# Substitutions in a minibinder against a Burkholderia acyl carrier protein

The binder covers a surface of the Burkholderia acyl carrier protein that has three parts: an alanine-rich helix with the loop that follows it, a neighboring helix bearing larger polar side chains, and a proline-rich tail. The 94-residue minibinder meets them with its first two helices and their connecting loop. All structures and binding outcomes described here come from computation, not measurement.

Target sequence: MTPHVEVPHVQRIDHAVLAVVRAVLDRPDAAMNDAFLSIGGSLQAAQRVVAQLQHRLCADIAPHLLLNSACIGDFADTLARTLNGAPGDACAPPPRPA

Starting binder sequence: PPLSRAEIERLQKAYVRRHARQGLYDLQTFRAATSEETKQLVRAFMKEIMEEAAVYSPEMRRLADALERRNGSLDRVGDGDLDEMRAVFERLAQ

Predicted structure:
Amino acid sequence: MTPHVEVPHVQRIDHAVLAVVRAVLDRPDAAMNDAFLSIGGSLQAAQRVVAQLQHRLCADIAPHLLLNSACIGDFADTLARTLNGAPGDACAPPPRPA
Amino acid sequence: PPLSRAEIERLQKAYVRRHARQGLYDLQTFRAATSEETKQLVRAFMKEIMEEAAVYSPEMRRLADALERRNGSLDRVGDGDLDEMRAVFERLAQ
Repeated sequence: MTPHVEVPHVQRIDHAVLAVVRAVLDRPDAAMNDAFLSIGGSLQAAQRVVAQLQHRLCADIAPHLLLNSACIGDFADTLARTLNGAPGDACAPPPRPA
Repeated sequence: PPLSRAEIERLQKAYVRRHARQGLYDLQTFRAATSEETKQLVRAFMKEIMEEAAVYSPEMRRLADALERRNGSLDRVGDGDLDEMRAVFERLAQ
């Protein structure tokens, strides 16, 4: 059985989600157990969070997924399951210029 | 078969455009933030954006070099830099 390093990919997704939510809402104290709407979230904020996460995780993410999650941690868990715990190869940079 | 030069250039432009668009969101977040902790978090986002795109974009590289000369580091961009950054990001986001 080949060991799988599950924790770094989950930690990367959790870290990215929390950092982006904290930045977009201007809430450096936001935590995984917080409900997005209860700490100042809105549809407009969810659109901004998702736009940043789509870039960072190379994933297509719907804003309503964040709005419908019970807390930031549940949203991050859903993304981890959707991405199979890792961002895709679509984040690979293109060949460098000559 | 290997990618053609035209295909490589298209991928490079798309990569730069994607980063420039994210940079515009980061600038909006930076202007809106009231806490220094949030501003510093967003500076780190913008630094990464500029470093990644500068590999492929001479215009982004010139911006990053100018900001580094002015501030000592891309981690130290301030309110006086934002209009210049936005102009470059808007051009590259097209």

Each mutant is made from, and compared with, the best binder so far, called the reference. Substitutions always refer to the binder.

## R18S and F45Q

Binder Arg18, in helix 1, lies against target His55 and hydrogen-bonds to its backbone. Binder Phe45, in helix 2, covers target Ala19, Val20, Ala23 and Arg56.

Predicted affinity is lower for this mutant, so the starting design remains the reference. Ser18 and Gln45 only graze the target. Losing the hydrogen bond, the aromatic cover over a nonpolar patch, or both could account for the decline.

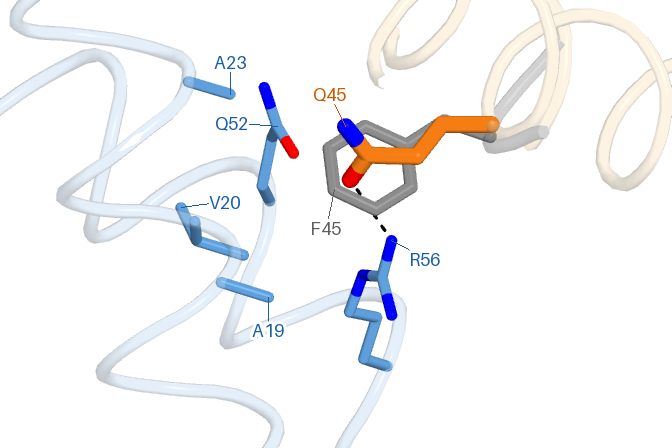
F45Q, with the old side chain in gray, the new one in orange, and target Ala19, Val20, Ala23, Gln52 and Arg56 in blue. Only one of the repeated predictions is pictured each time, with dashes for its possible hydrogen bonds; the text goes by what most predictions agree on, which may be fewer bonds.

## L11F and L41E

Binder Leu11, in helix 1, just reaches target Pro94, while Leu41, in helix 2, rests on target Ala19, Arg22 and Ala23.

The pair is predicted to destabilize the complex and is discarded. Phe11 remains peripheral, Glu41 keeps only a faint contact with target Ala19, and binder Thr29 leaves target Ala23. A carboxylate is probably a poor replacement for leucine against alanine methyl groups, although the substitutions are not separated.

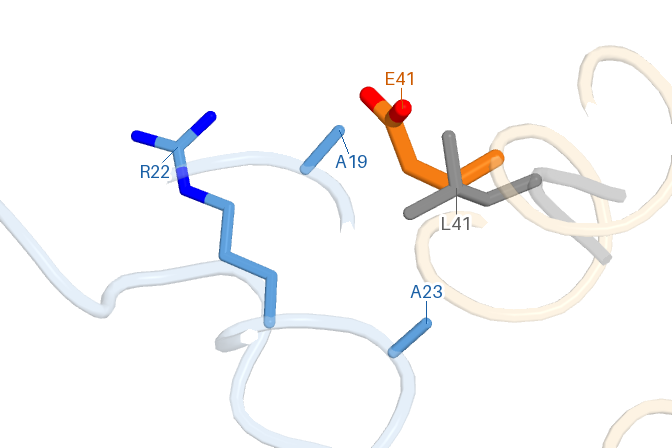
L41E beside target Ala19, Arg22 and Ala23.

## Q22H and T29Q

Both positions lie in helix 1. Gln22 contacts target Gln52 and His55; Thr29 touches target Ala23 and hydrogen-bonds to target Arg48.

Predicted affinity is essentially unchanged, and the reference stays. His22 retains target His55, but Gln29 makes only glancing contacts and binder Tyr25 loses target Ala51. The contacts do not explain why this looser arrangement is tolerated.

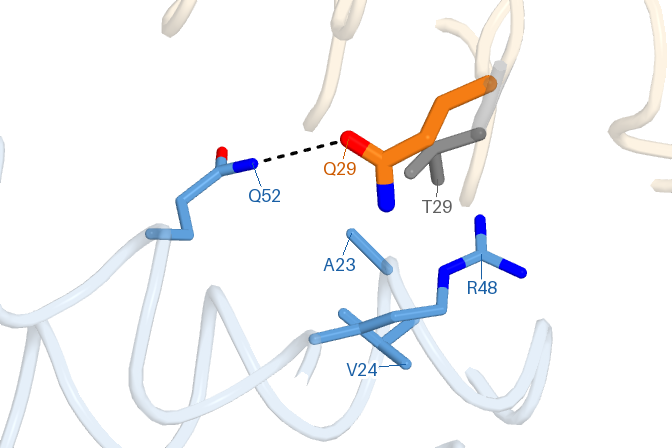
T29Q with target Ala23, Val24, Arg48 and Gln52.

## Q22Y

Here binder Gln22, which lies against target Gln52 and His55, is replaced on its own.

The predicted effect is negative, and glutamine is retained. Tyr22 touches target His55 but not Gln52, and binder Arg18 loses its packing against that histidine. The bulky ring may disturb how neighboring side chains share this surface.

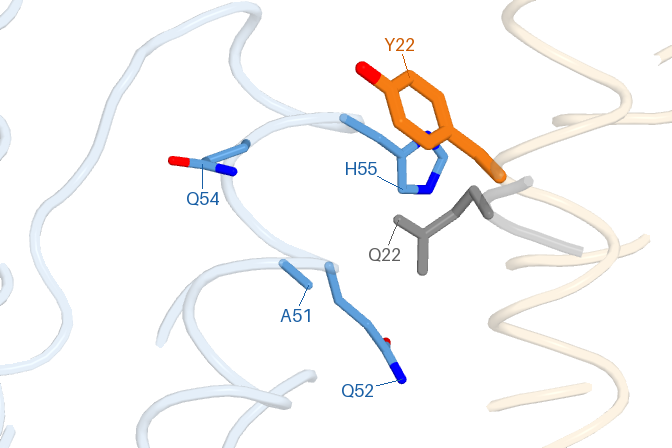
Q22Y near target Ala51, Gln52, Gln54 and His55.

## R10E and L11M

In helix 1, Arg10 has no persistent partner on the target, and Leu11 skims target Pro94.

The mutant scores level with the reference and is not adopted. Glu10 also stays clear of the target. Met11 settles against target Pro94, while binder Tyr25 loses target Ala51. Either these changes matter little or their effects cancel.

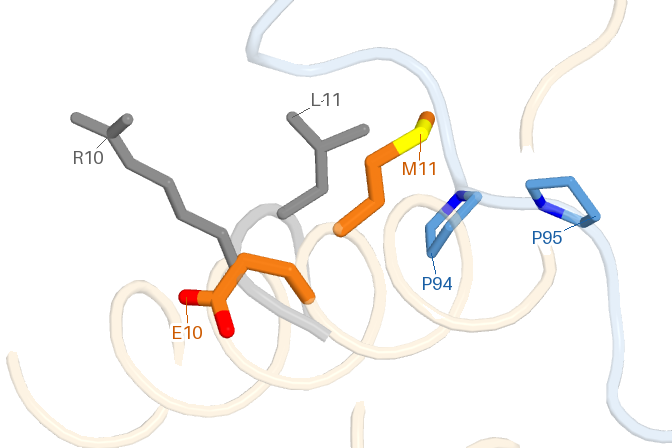
L11M and R10E with target Pro94 and Pro95.

## T29N

Binder Thr29 spans two target helices, touching Ala23 on one and hydrogen-bonding to Arg48 on the other.

Asparagine is predicted to stabilize the complex, and this mutant becomes the reference. Asn29 still touches target Ala23 but now bonds to target Gln52. Binder Arg18 gains contact with target Cys58, and binder Tyr25 with target Gln52. In exchange, binder Ser35 loses a hydrogen bond to target Asp26, and binder Phe45 leaves target Ala23. The short amide plausibly has a suitable reach for its new partner and lets helix 1 seat more favorably.

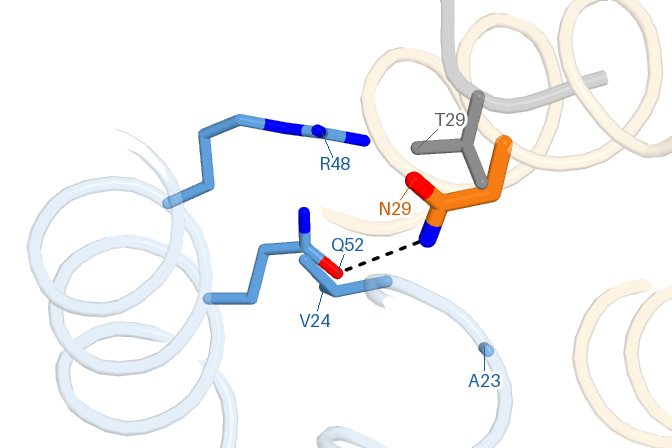
T29N among target Ala23, Val24, Arg48 and Gln52.

## N29F and D75K

Binder Asn29 contacts target Ala23 and hydrogen-bonds to target Gln52. Asp75 sits in a binder loop without lasting target contact.

The result is a large predicted loss, so neither substitution is kept. Phe29 lies against target Val24 and Gln52, and Lys75 finds no partner. Binder Arg18, Gln22 and Asp26 gain hydrogen bonds, but the packing acquired with T29N disappears. A large ring that cannot replace the amide's hydrogen bond is the likelier cause, though the charge reversal may contribute.

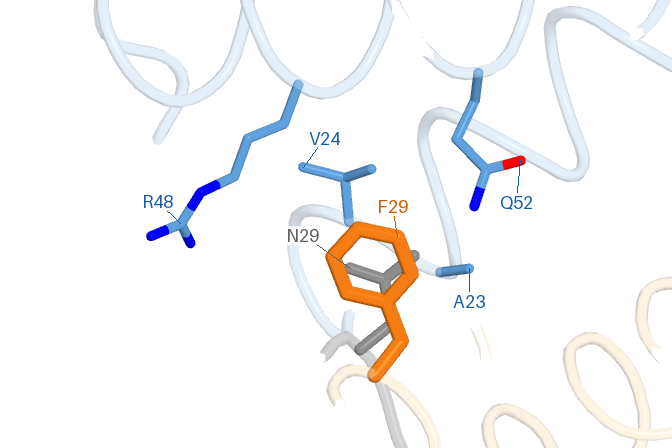
N29F with target Ala23, Val24, Arg48 and Gln52.

## Y15F and L41R

Tyr15, in binder helix 1, lies on target Pro93 and Pro94. Binder Leu41 covers target Ala19, Arg22 and Ala23.

This mutant scores far below the reference and is set aside. Phe15 preserves both proline contacts, whereas Arg41 brings a positive charge close to target Arg22, and binder Thr38 loses target Ala23. Repulsion and lost nonpolar packing at position 41 seem more important than the missing tyrosine hydroxyl.

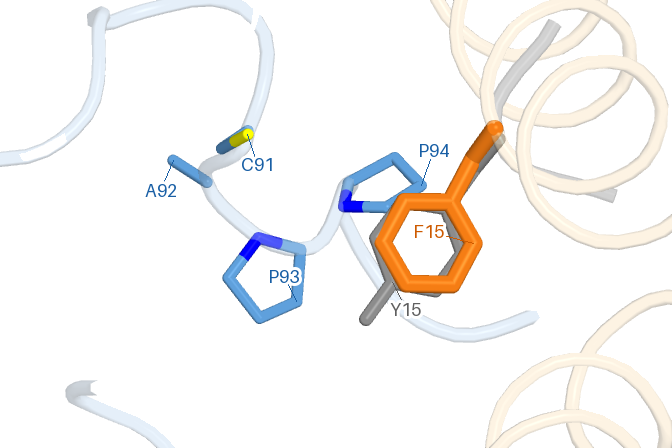
Y15F alongside target Cys91, Ala92, Pro93 and Pro94.

## L11A and Q22H

Binder Leu11 brushes target Pro94. In the current reference, binder Gln22 rests against target His55 and Arg56.

Together the substitutions lower predicted affinity, and the reference stands. Ala11 remains marginal. His22 contacts and hydrogen-bonds to target Arg56 but gives up His55, while binder Thr38 loses target Ala23. The new bond may not repay the lost packing. However, Q22H was tolerated in an earlier pairing, so the alanine or the altered background could also be responsible.

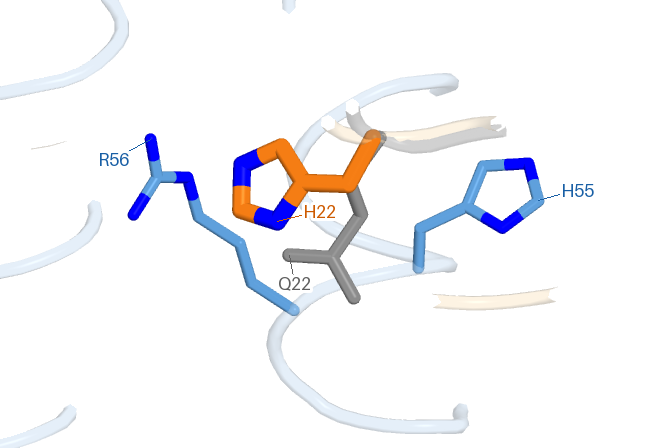
Q22H beside target His55 and Arg56.

## Q22Y and S35G

Binder Gln22 touches target His55 and Arg56. Ser35, in the loop between the binder helices, hydrogen-bonds through its backbone to target Asp26.

The predicted effect is strongly negative, and both substitutions are dropped. Tyr22 keeps only target His55, and Gly35 scarcely reaches target Asp26. Tyrosine was already unfavorable alone; glycine may add to the cost by making the loop more flexible.

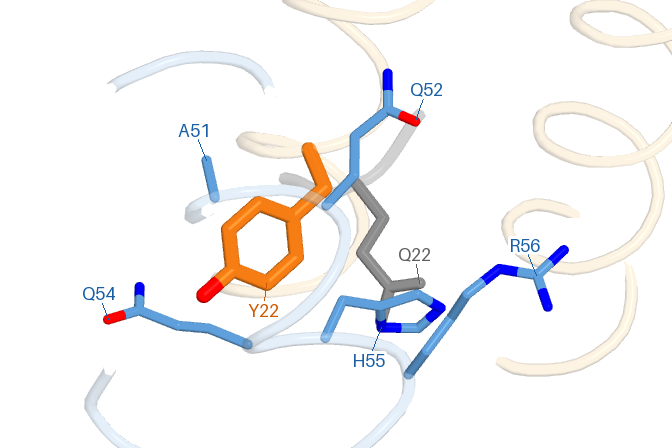
Q22Y with target Ala51, Gln52, Gln54, His55 and Arg56.

## L11I and L41F

Binder Leu11 sits at the edge of target Pro94, and binder Leu41 fits against target Ala19, Arg22 and Ala23. Both replacements are hydrophobic.

Predicted affinity is much lower, leaving the reference in place. Ile11 makes fuller contact with the proline, but Phe41 rests only on target Arg22. Binder Tyr25 and Thr38 lose target Ala51 and Ala23, respectively. All three mutants that replace Leu41 have fared poorly, suggesting that this site needs leucine's shape as well as its nonpolar character, although each carries a second substitution.

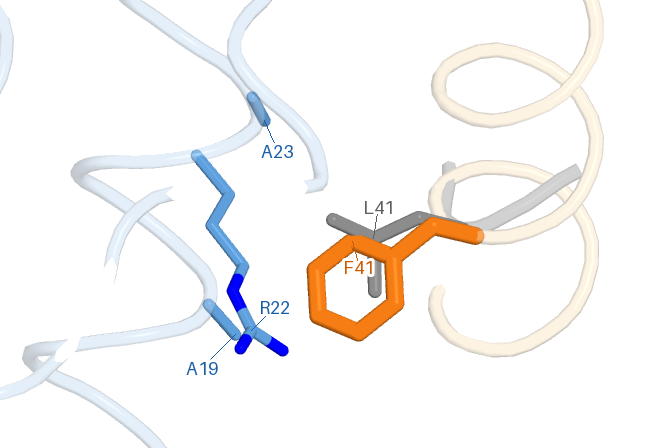
L41F next to target Ala19, Arg22 and Ala23.

## A44R and V55P

Both positions belong to binder helix 2. Ala44 makes no sustained target contact, and Val55 leans on target Arg96 in the tail.

The pair yields a predicted gain and is carried forward. Arg44 has no regular partner, while Pro55 maintains the valine's contact. Binder Tyr56 now also touches target Arg96 and binder Ser35 reaches target Pro28, though binder Thr38 loses target Ala23. Proline may restrict the local backbone in a way that presents the adjacent tyrosine to the tail, but an indirect contribution from Arg44 cannot be excluded.

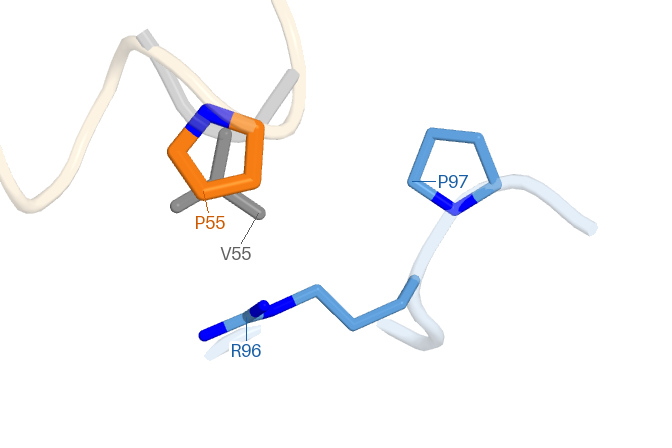
V55P with target Arg96 and Pro97.

## T34R and S35Y

Binder loop residues Thr34 and Ser35 both make backbone hydrogen bonds to target Asp26. The threonine adds a side-chain bond to that aspartate, and the serine touches target Pro28.

This mutant scores above the reference and replaces it. Both backbone bonds survive, and Tyr35 lies across target Asp26 and Pro28. Its broad ring may more than compensate for the lost threonine bond. Arg34 could also offer favorable charge near the aspartate, although no salt bridge appears, so the credit cannot be assigned to either alone.

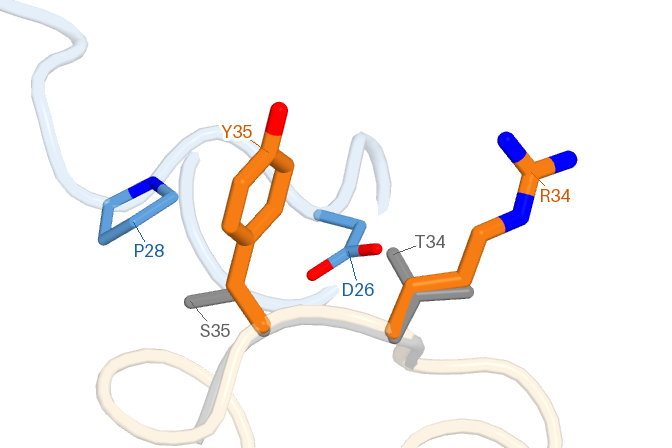
S35Y and T34R beside target Asp26 and Pro28.

## Q12Y and D26Y

In helix 1, Gln12 touches target Pro94 and hydrogen-bonds to the backbone of target Pro95. The binder's own Asp26 now forms a salt bridge with target Arg56.

These substitutions are predicted to destabilize the complex greatly and are rejected. Tyr12 preserves the glutamine's contacts and adds target Pro97, but binder Ile8 loses target Pro95. Tyr26 rests on target Gln52. Removal of the aspartate's salt bridge is a plausible cause, even though binder Glu48 takes over the pairing with target Arg56 and binder Gln22 gains a hydrogen bond.

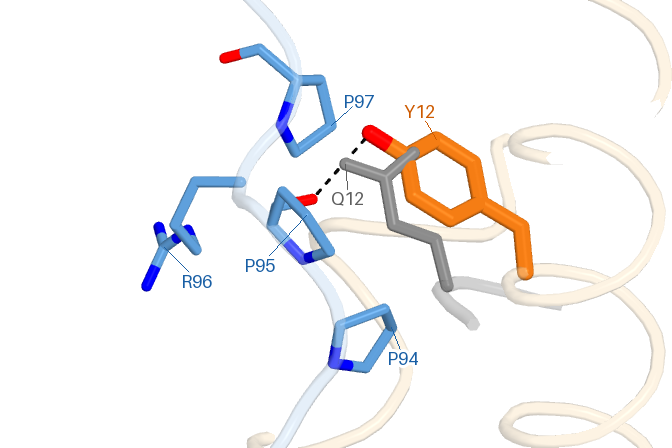
Q12Y alongside target Pro94, Pro95, Arg96 and Pro97.

## E48G

In the reference, Glu48 of binder helix 2 has no consistent contact with the target.

The predicted effect is neutral, and glutamate stays. Gly48 likewise has no partner, which suggests that this side chain contributes little to the present interface.

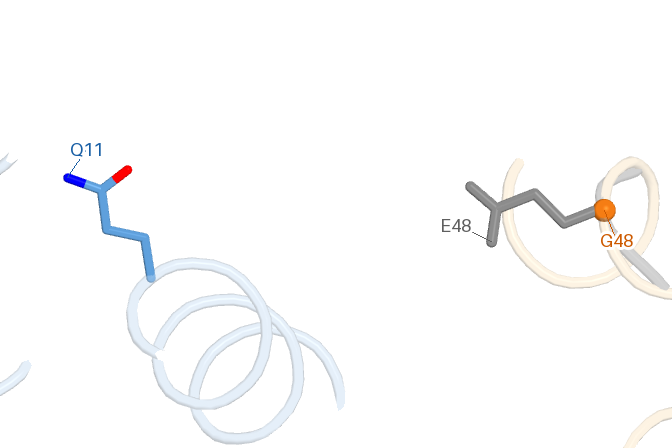
E48G shown with target Gln11.

## Y25A and E52K

Binder Tyr25, in helix 1, covers target Gln52 and His55. Binder Glu52, in helix 2, touches target His9.

A predicted loss follows, so the reference is retained. Ala25 still meets target Gln52 but no longer reaches His55, and Lys52 disengages from the target. Each substitution removes a histidine contact, and either could explain the result.

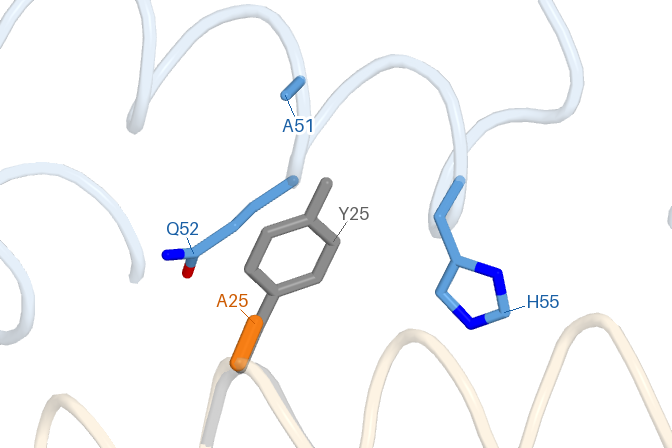
Y25A near target Ala51, Gln52 and His55.

## D26P and R34Y

Binder Asp26 pairs with target Arg56 from within helix 1, while the backbone of binder Arg34 hydrogen-bonds to target Asp26.

The mutant scores far below the reference and is not kept. The modelled binder has no reliable placement on the target, so new contacts cannot be assigned. Proline removes the negative charge and may distort helix 1, but the tyrosine's role remains unknown.

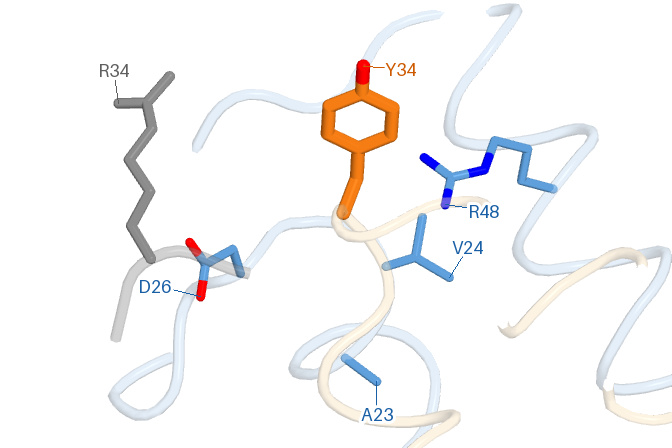
R34Y, overlaid on the reference's pose, with target Ala23, Val24, Asp26 and Arg48.

## The final design

The best design combines T29N, T34R, S35Y, A44R and V55P. Its predicted affinity is much higher than that of the starting binder, and its interface is modelled with confidence.

Final binder sequence: PPLSRAEIERLQKAYVRRHARQGLYDLQNFRAARYEETKQLVRRFMKEIMEEAAPYSPEMRRLADALERRNGSLDRVGDGDLDEMRAVFERLAQ

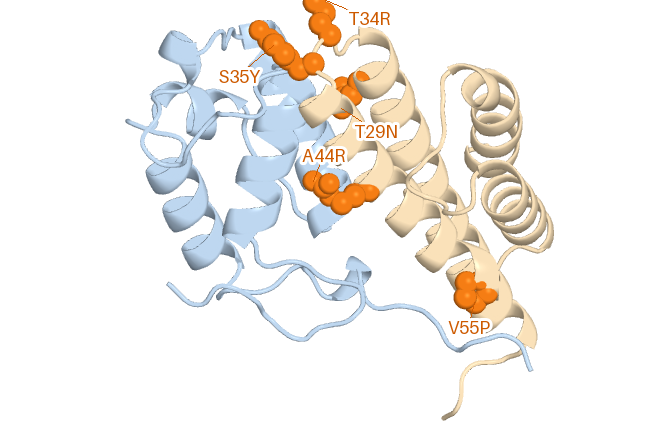
The whole final complex, with the target in pale blue, the binder in pale orange, and side chains that differ from the start as orange spheres.

## What this target wants from a binder

Over the target's alanine-rich helix, the predictions favor fitted nonpolar side chains, namely binder Leu41 and Phe45. Along the polar helix, they favor binder Arg18, Gln22 and Tyr25 around target His55, an aspartate at binder position 26 opposite target Arg56, and a short amide at position 29 bonded to target Gln52. Asn29 is the only predicted improvement isolated by a single substitution.

At target Asp26 and Pro28, the favored binder loop supplies backbone hydrogen bonds from Arg34 and Tyr35 together with aromatic packing, supported by a hydrogen bond from binder Thr38. The target's tail is met by the nonpolar surfaces of binder Ile8, Tyr15, Pro55 and Tyr56, with binder Gln12 and Tyr56 bonding to its backbone.

The predictions disfavor tyrosine at binder position 22. With less certainty, because the evidence comes from paired substitutions, they also argue against charged or aromatic residues at 41, a large ring at 29, glycine at 35, replacing the aspartate at 26, and trimming the large side chains at 18, 25 and 45.